The binder covers a helical surface of prefoldin subunit alpha from a Candidatus Woesearchaeota archaeon, where hydrophobic side chains lie among polar and charged ones. Every structure here is computed, and every effect rests on a model's assessment of the interface rather than on measurement.

Target sequence: MDDKEKKAQEIYMQFQMLDQHIKQLQRQLEAVTNQLVELSVTGSSLDEFKNLSPGKEIFVPLSSGIFAKASIKDTSELLVNVGANVAVKKDVASTKSLIQSQMEEIKKIQKQMIDELEKMTSHAAHLEMQLQNMASADKNS

Starting design, an 81-residue minibinder: MDRELLLILAAMIKNVDGEDRRRKFERLARRAKDIPPEELEEIKRLVRYVAERKGKKLSDEEIEAIAKAFYAIVKQIESSQ

Computed backbone of the complex, before any changes:
Amino acid sequence: MDDKEKKAQEIYMQFQMLDQHIKQLQRQLEAVTNQLVELSVTGSSLDEFKNLSPGKEIFVPLSSGIFAKASIKDTSELLVNVGANVAVKKDVASTKSLIQSQMEEIKKIQKQMIDELEKMTSHAAHLEMQLQNMASADKNS
Amino acid sequence: MDRELLLILAAMIKNVDGEDRRRKFERLARRAKDIPPEELEEIKRLVRYVAERKGKKLSDEEIEAIAKAFYAIVKQIESSQ
Repeated sequence: MDDKEKKAQEIYMQFQMLDQHIKQLQRQLEAVTNQLVELSVTGSSLDEFKNLSPGKEIFVPLSSGIFAKASIKDTSELLVNVGANVAVKKDVASTKSLIQSQMEEIKKIQKQMIDELEKMTSHAAHLEMQLQNMASADKNS
Repeated sequence: MDRELLLILAAMIKNVDGEDRRRKFERLARRAKDIPPEELEEIKRLVRYVAERKGKKLSDEEIEAIAKAFYAIVKQIESSQ
């Protein structure tokens, strides 16, 4: 294998490694995007909950698609899991603020991942152009 | 349309076949009120475009439900800033 073929092999291996990292970042970006969607759905559910009348009957989930009929006593407090299986009492406004803060954090991470993905994709395109130019030069020689 | 918002729409369309996610989007769509008609039609066009590129076949009812849900999600995201 001559020096030009060795160099082309090295560039191809760099391209393959970069392509693998791009795919990994794309999967991570999808997961982050799904988290943002779930937080947004939660925020909308809190808005709906705030407007419920005391005593209104609703169906609450037990597990695995099974729901129990319950009556809302009041909407003044929620139990919110704040991590490590710790639940605290919060009012709706405080819970909404927590969700909004988490959405802001996830949105920043999403933007950073999009920016990084664009940089990696541009680099991969450059490596691909180098391989194409090297293949064209060999064909002419 | 913002790159971040297009990814959200794509994620919604990719996951619409999930039973739990579908029910959540349908609830959001029923609560989405006062959507400007011009904006709703624009979002529906985007839903059709993205669904076609992802090979998803959606009925007109599903397209409208996703568009309304997307509008509601975007409003939640905008209110967090």

Each variant mutates the best binder so far, called the incumbent, and is compared with it.

## Variant 1

From what the model says, Lys24Asn, Gln76Asn and Ser79Tyr together likely diminish binding. Position 24, in helix 2, gives up its salt bridge to target Glu38. In helix 4, the shorter Asn76 loses the hydrogen bond to target Asp47, and Tyr79 finds no steady partner. The binder shifts, breaking the salt bridges of its Arg3.

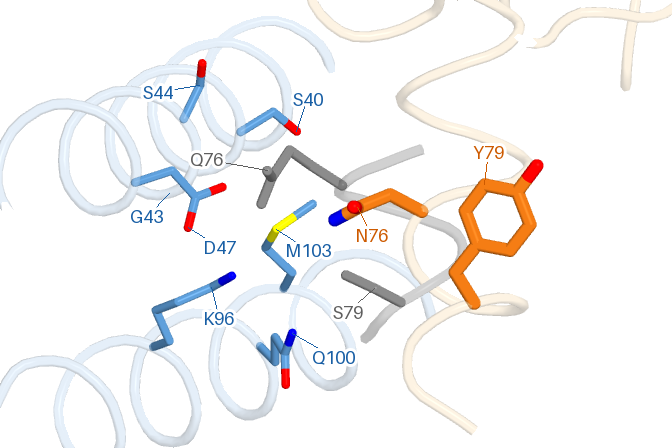
Gln76Asn and Ser79Tyr near target Ser40, Asp47 and Gln100, with old side chains gray, new ones orange and target residues blue. In every panel, a dashed line is a polar contact in that particular model; some don't hold up in repeat predictions, and the text doesn't count them.

## Variant 2

When Glu4Asp, Phe25Leu and Gln76Ser enter the binder, predicted affinity falls sharply. The original residues touch target Gln110 and Ile114 from helix 1, Val37 from helix 2, and Ser40 and Asp47 from helix 4. Every replacement is smaller and may fall short, but the model cannot place this variant reliably.

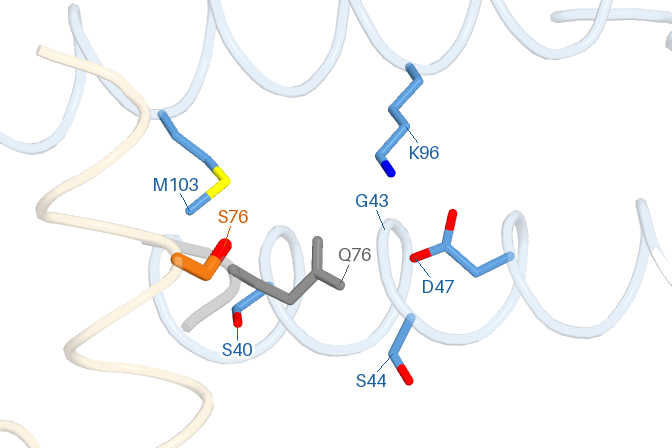
Gln76Ser near target Ser40, Ser44 and Asp47.

## Variant 3

Against the incumbent, Glu4Leu, Leu7Lys and Ile77Val are predicted to be far worse. No dependable complex emerges. Leu7, in helix 1, normally lies against target Leu29 and Ile114, so a charge in this hydrophobic spot is a plausible cause, though the other mutations may contribute.

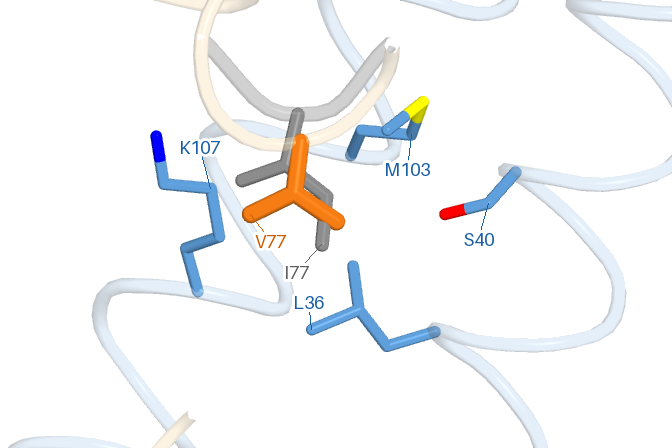
Ile77Val near target Leu36, Met103 and Lys107.

## Variant 4

The model suggests that Ile8Gln and Ser80Gln weaken binding. Position 8 turns polar and leaves target Leu36 for Ile114, while Gln80, in helix 4, trades contact with target Met103 for a hydrogen bond to Gln100. That bond apparently cannot offset a shifted pose in which binder Arg3 loses its salt bridges.

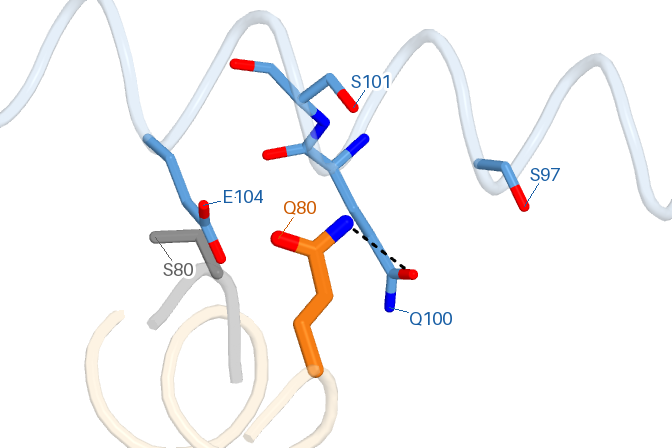
Ser80Gln near target Gln100 and Glu104, with the old binder laid onto the new pose.

## Variant 5

With Lys14Ser, Gln76Asn and Ser80Glu, predicted affinity drops. Position 14, in helix 1, exchanges its salt bridge to target Glu30 for a hydrogen bond. Glu80 bonds to target Gln100 but approaches Glu104, which probably repels it. The pose moves, leaving Asn76 with only glancing contacts.

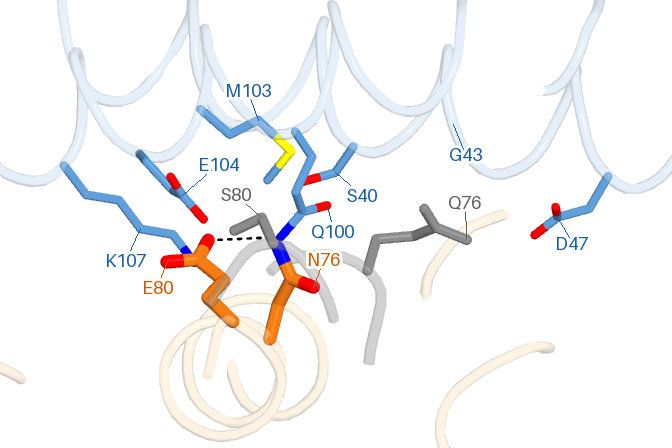
Ser80Glu and Gln76Asn near target Ser40, Asp47, Gln100 and Glu104.

## Variant 6

Glu4Gln and Ser80Ala are predicted to bind better than the incumbent. Gln4 keeps the contacts with target Gln110 and Ile114 and adds a hydrogen bond to Gln110, which a neutral amide can either donate or accept. The small, nonpolar Ala80 rests against target Met103, its backbone bonding to Lys107. The gain comes despite binder Arg3 losing its bridge to target Asp115, and both mutations are carried forward.

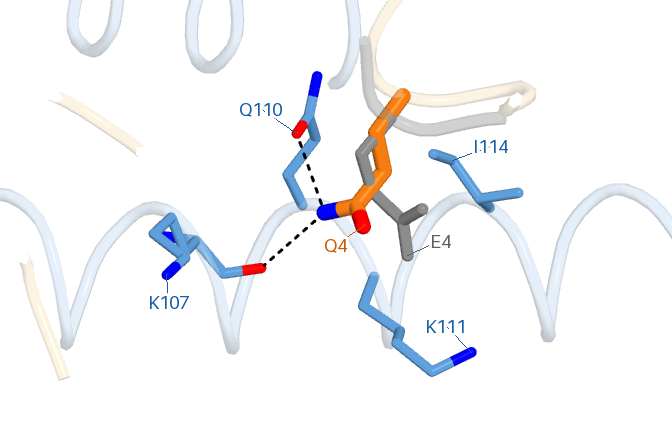
Glu4Gln near target Gln110 and Ile114.

## Variant 7

According to the model, Leu7Val, Lys24Gln and Ile73Val likely enhance binding. Val7 retains target Leu29 and Ile114 and adds Thr33, suggesting that a compact, branched side chain fits well. Gln24 stays against target Val41 without the Glu38 salt bridge, and Val73, in helix 4, keeps Ser40. Binder Arg3 recovers its bridge to target Asp115. All three mutations join the incumbent, their individual shares unknown.

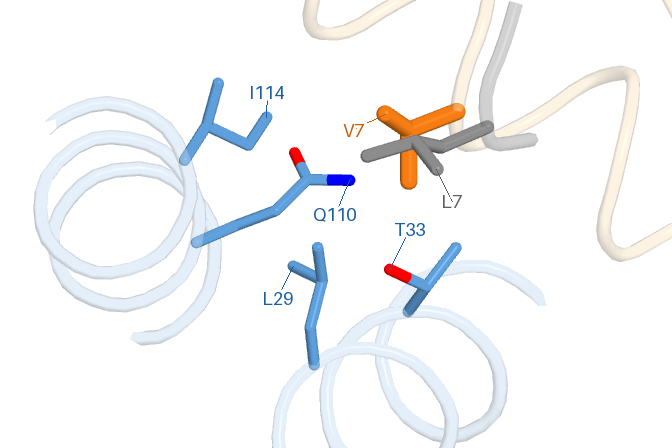
Leu7Val near target Leu29, Thr33 and Ile114.

## Variant 8

Introducing Phe25Tyr, Gln76Asn and Ile77Val lowers predicted affinity. Tyr25 loses an already faint contact with target Val37. Asn76 hydrogen-bonds to target Ser40 instead of Asp47, and Val77 still meets Leu36 and Lys107. These modest changes leave the loss without a clear explanation.

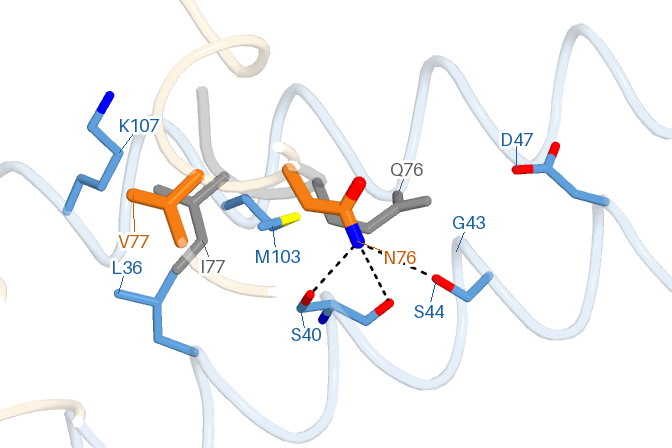
Gln76Asn and Ile77Val near target Leu36, Ser40, Asp47 and Lys107.

## Variant 9

Relative to the incumbent, Arg3Asp, Ala11Gly and Gln81Ile fare worse in the prediction. Arg3, early in helix 1, bridges to target Asp115 and Glu118; aspartate forfeits this and sets a like charge beside Glu118. Gly11 loses target Thr33 and may also loosen the helix. The terminal Ile81 merely brushes the target.

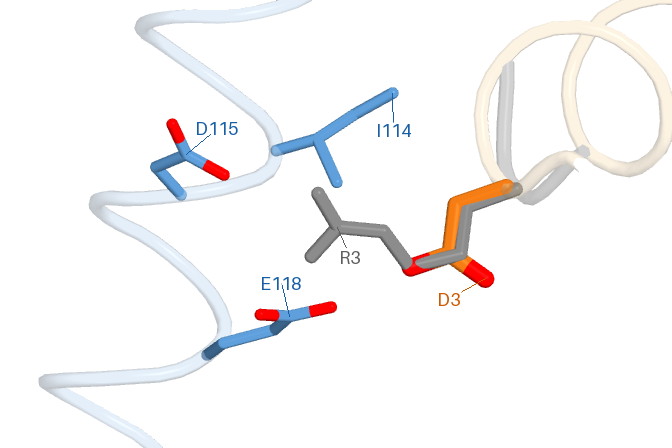
Arg3Asp near target Ile114, Asp115 and Glu118.

## Variant 10

The model indicates that Arg31Met and Gln76Asn likely reduce binding. Met31, in helix 2, still touches target Glu48 but loses arginine's hydrogen bond to Ser44. Asn76 bonds to target Ser40 and Ser44 in place of Asp47. Losing a positive charge beside acidic Glu48 may be the cost, although it is not tested alone.

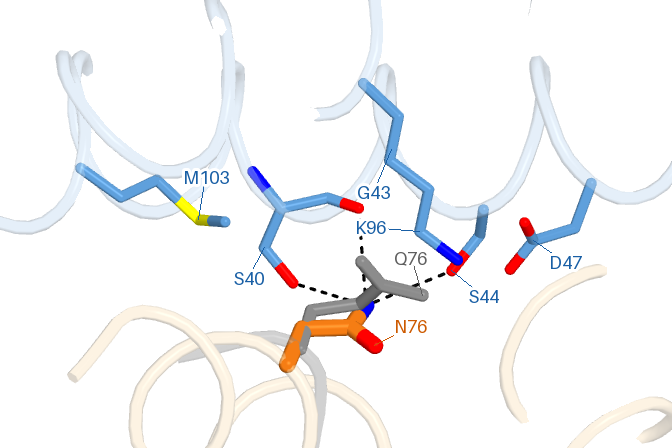
Gln76Asn near target Ser40, Ser44 and Asp47.

## Variant 11

When the binder takes Arg3Trp, Val7Thr and Gln24Leu, predicted affinity falls steeply. Trp3 covers target Ile114 and Glu118 but cannot form salt bridges. The more polar Thr7 loses target Ile114, while Leu24 keeps Val41. The damage thus appears to centre on helix 1.

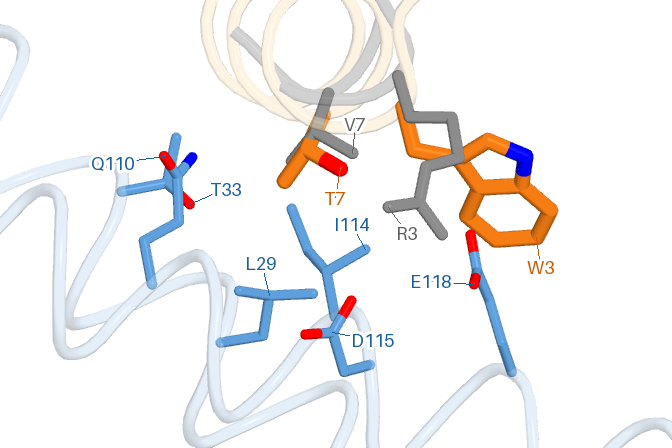
Val7Thr and Arg3Trp near target Leu29, Ile114, Asp115 and Glu118.

## Variant 12

Met12Arg and Ala80Leu compare very poorly with the incumbent in predicted binding, and their position on the target is uncertain. Met12, in helix 1, normally contacts hydrophobic target Val37, an unlikely partner for arginine. Leucine may also crowd the space that Ala80 occupies beside target Gln100 and Met103.

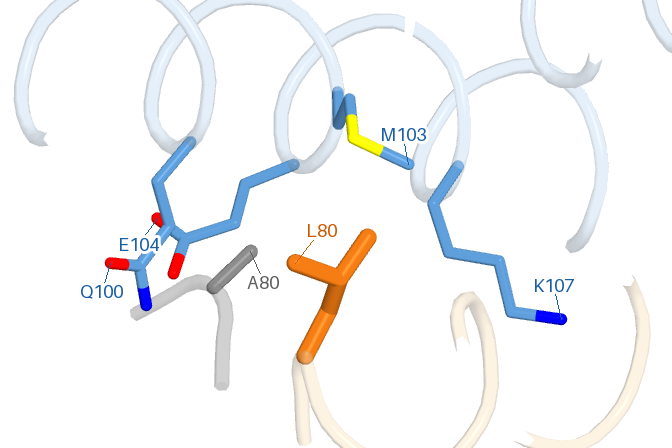
Ala80Leu near target Gln100 and Met103.

## Variant 13

In the model, Val7Ala, Arg31Leu and Ile77Leu likely weaken binding. Ala7 loses target Leu29 and only grazes Thr33 and Ile114, so alanine seems too small. Leu31 cannot hydrogen-bond to target Ser44, and the differently branched Leu77 moves from Leu36 to Met103.

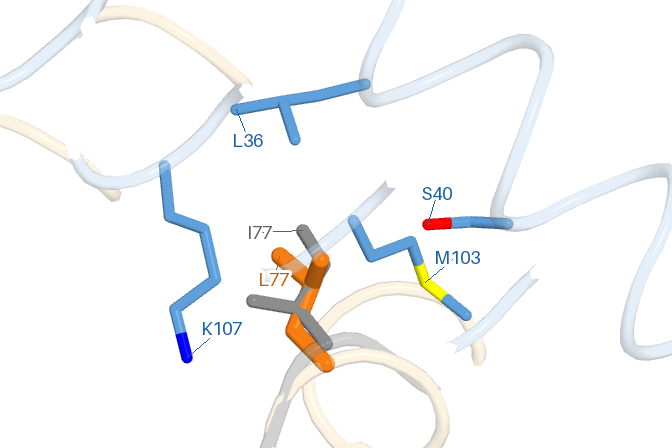
Ile77Leu near target Leu36, Met103 and Lys107.

## Variant 14

Adding Ile8Gln and Val73Asn greatly reduces predicted affinity and leaves no trustworthy pose. Ile8 normally meets target Thr33 and Leu36, and Val73 meets Ser40. Both become amides, which are costly to bury without partners. Ile8Gln also features in variant 4, hinting that this position prefers a hydrophobic residue.

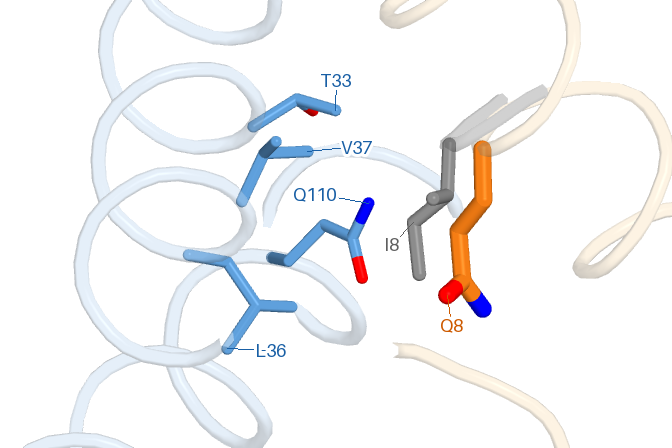
Ile8Gln near target Thr33 and Leu36, with the variant laid onto the earlier design's pose.

## Variant 15

Set against the incumbent, Gln4Asn, Arg21Tyr and Ser79Thr are predicted to be worse. Asn4, one methylene shorter, loses the hydrogen bonds to target Gln110 and the Lys107 backbone. Tyr21, in helix 2, replaces a salt bridge to target Glu38 with a hydrogen bond, and Thr79 remains peripheral.

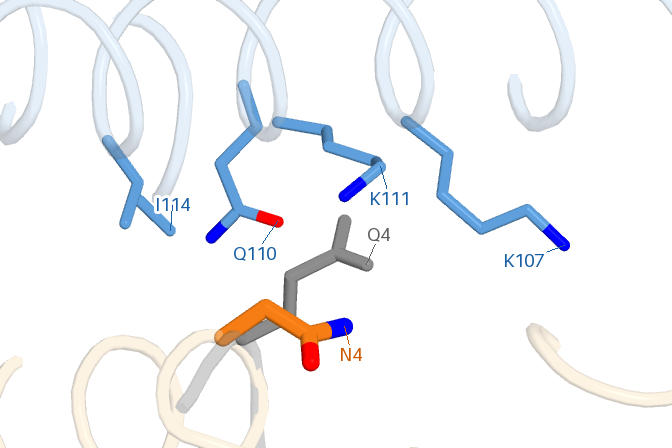
Gln4Asn near target Lys107, Gln110 and Ile114.

## Variant 16

From the model's assessment, Arg21Met and Ser79Gln likely have little effect on binding. Met21 abandons the salt bridge to target Glu38, and Gln79 only skims Lys96 and Gln100. The lost bridge may be dispensable, or offset as binder Phe25 settles against target Val37 and binder Arg27 pairs with Glu48. The incumbent stays.

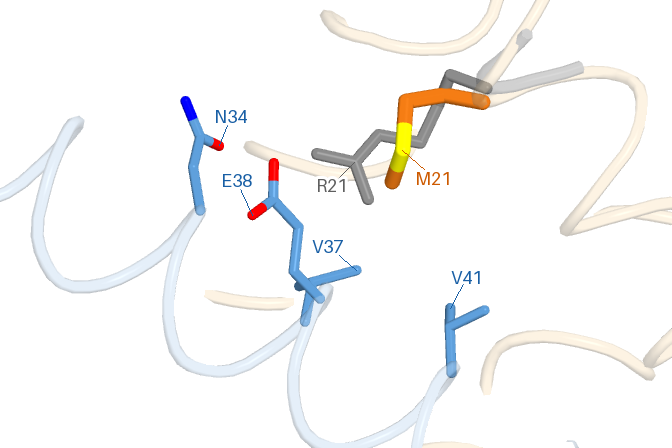
Arg21Met near target Val37 and Glu38.

## Variant 17

With Arg3Lys, Arg21Tyr and Arg23Met, predicted affinity roughly holds, and the incumbent again stays. Lys3 keeps the bridge to target Glu118, though not Asp115, suggesting that a positive charge largely suffices. Met23, in helix 2, gains contact with target Phe67. Tyr21 again bonds to target Glu38, and its apparent tolerance points toward Gln4Asn as the liability in variant 15.

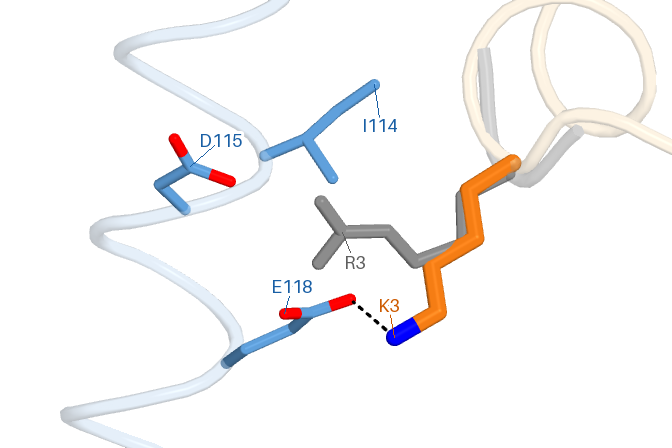
Arg3Lys near target Asp115 and Glu118.

## Variant 18

Compared with the incumbent, Ala11Val, Asp20Arg and Gln76Asn are predicted to be better. Val11 extends its contact from target Thr33 to Glu30 and Asn34. In helix 2, Arg20 replaces an unengaged acid and forms a salt bridge with target Glu38. Asn76 bonds to target Ser40 and Ser44, as in variant 10. Since every earlier variant with Asn76 loses ground, the other two mutations are the likelier source of the gain. All three are kept.

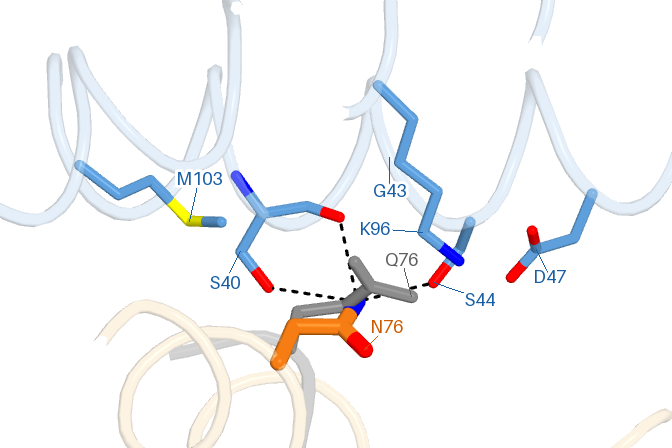
Gln76Asn near target Ser40, Ser44 and Asp47.

## What the predictions favor

Variant 18 is the best design overall, with a confidently modelled interface and far better predicted binding than the start. It carries Glu4Gln, Leu7Val, Ala11Val, Asp20Arg, Lys24Gln, Ile73Val, Gln76Asn and Ser80Ala.

Final design: MDRQLLVILAVMIKNVDGERRRRQFERLARRAKDIPPEELEEIKRLVRYVAERKGKKLSDEEIEAIAKAFYAVVKNIESAQ

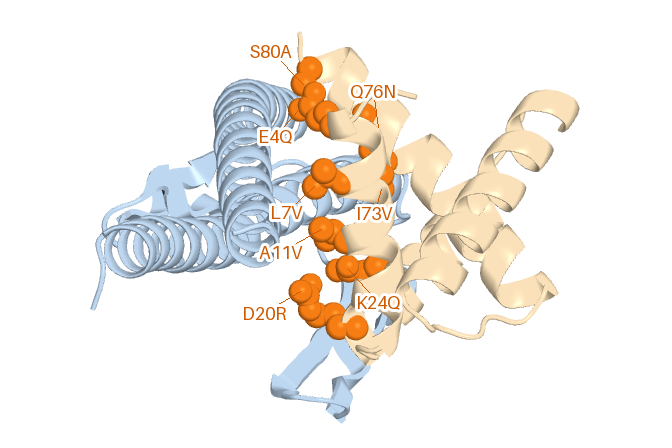
The final complex, with the target pale blue, the binder pale orange and side chains that differ from the start as orange spheres.

Because the mutations come in groups, preferences at single positions remain inferences. Along binder helix 1, the predictions favor a positive charge at position 3 for target Asp115 and Glu118, glutamine at 4 to reach Gln110, and lysine at 14 for Glu30. Between these they favor hydrophobic residues: valine at 7 and 11, isoleucine at 8 and methionine at 12, covering target Leu29, Thr33, Val37 and Ile114.

In helix 2, they favor arginine at 20 and 31, facing target Glu38 and Glu48, while position 21 is more forgiving. In helix 4, they favor valine at 73 against target Ser40, isoleucine at 77 against Leu36, an amide at 76 near Ser40 and Ser44, and alanine at 80 beside Met103.

The predictions disfavor polar or charged residues at binder positions 7, 8, 12 and 73, acids facing the target's acids, bulk at 80, and side chains too short to reach their partners at 4, 7 and 11.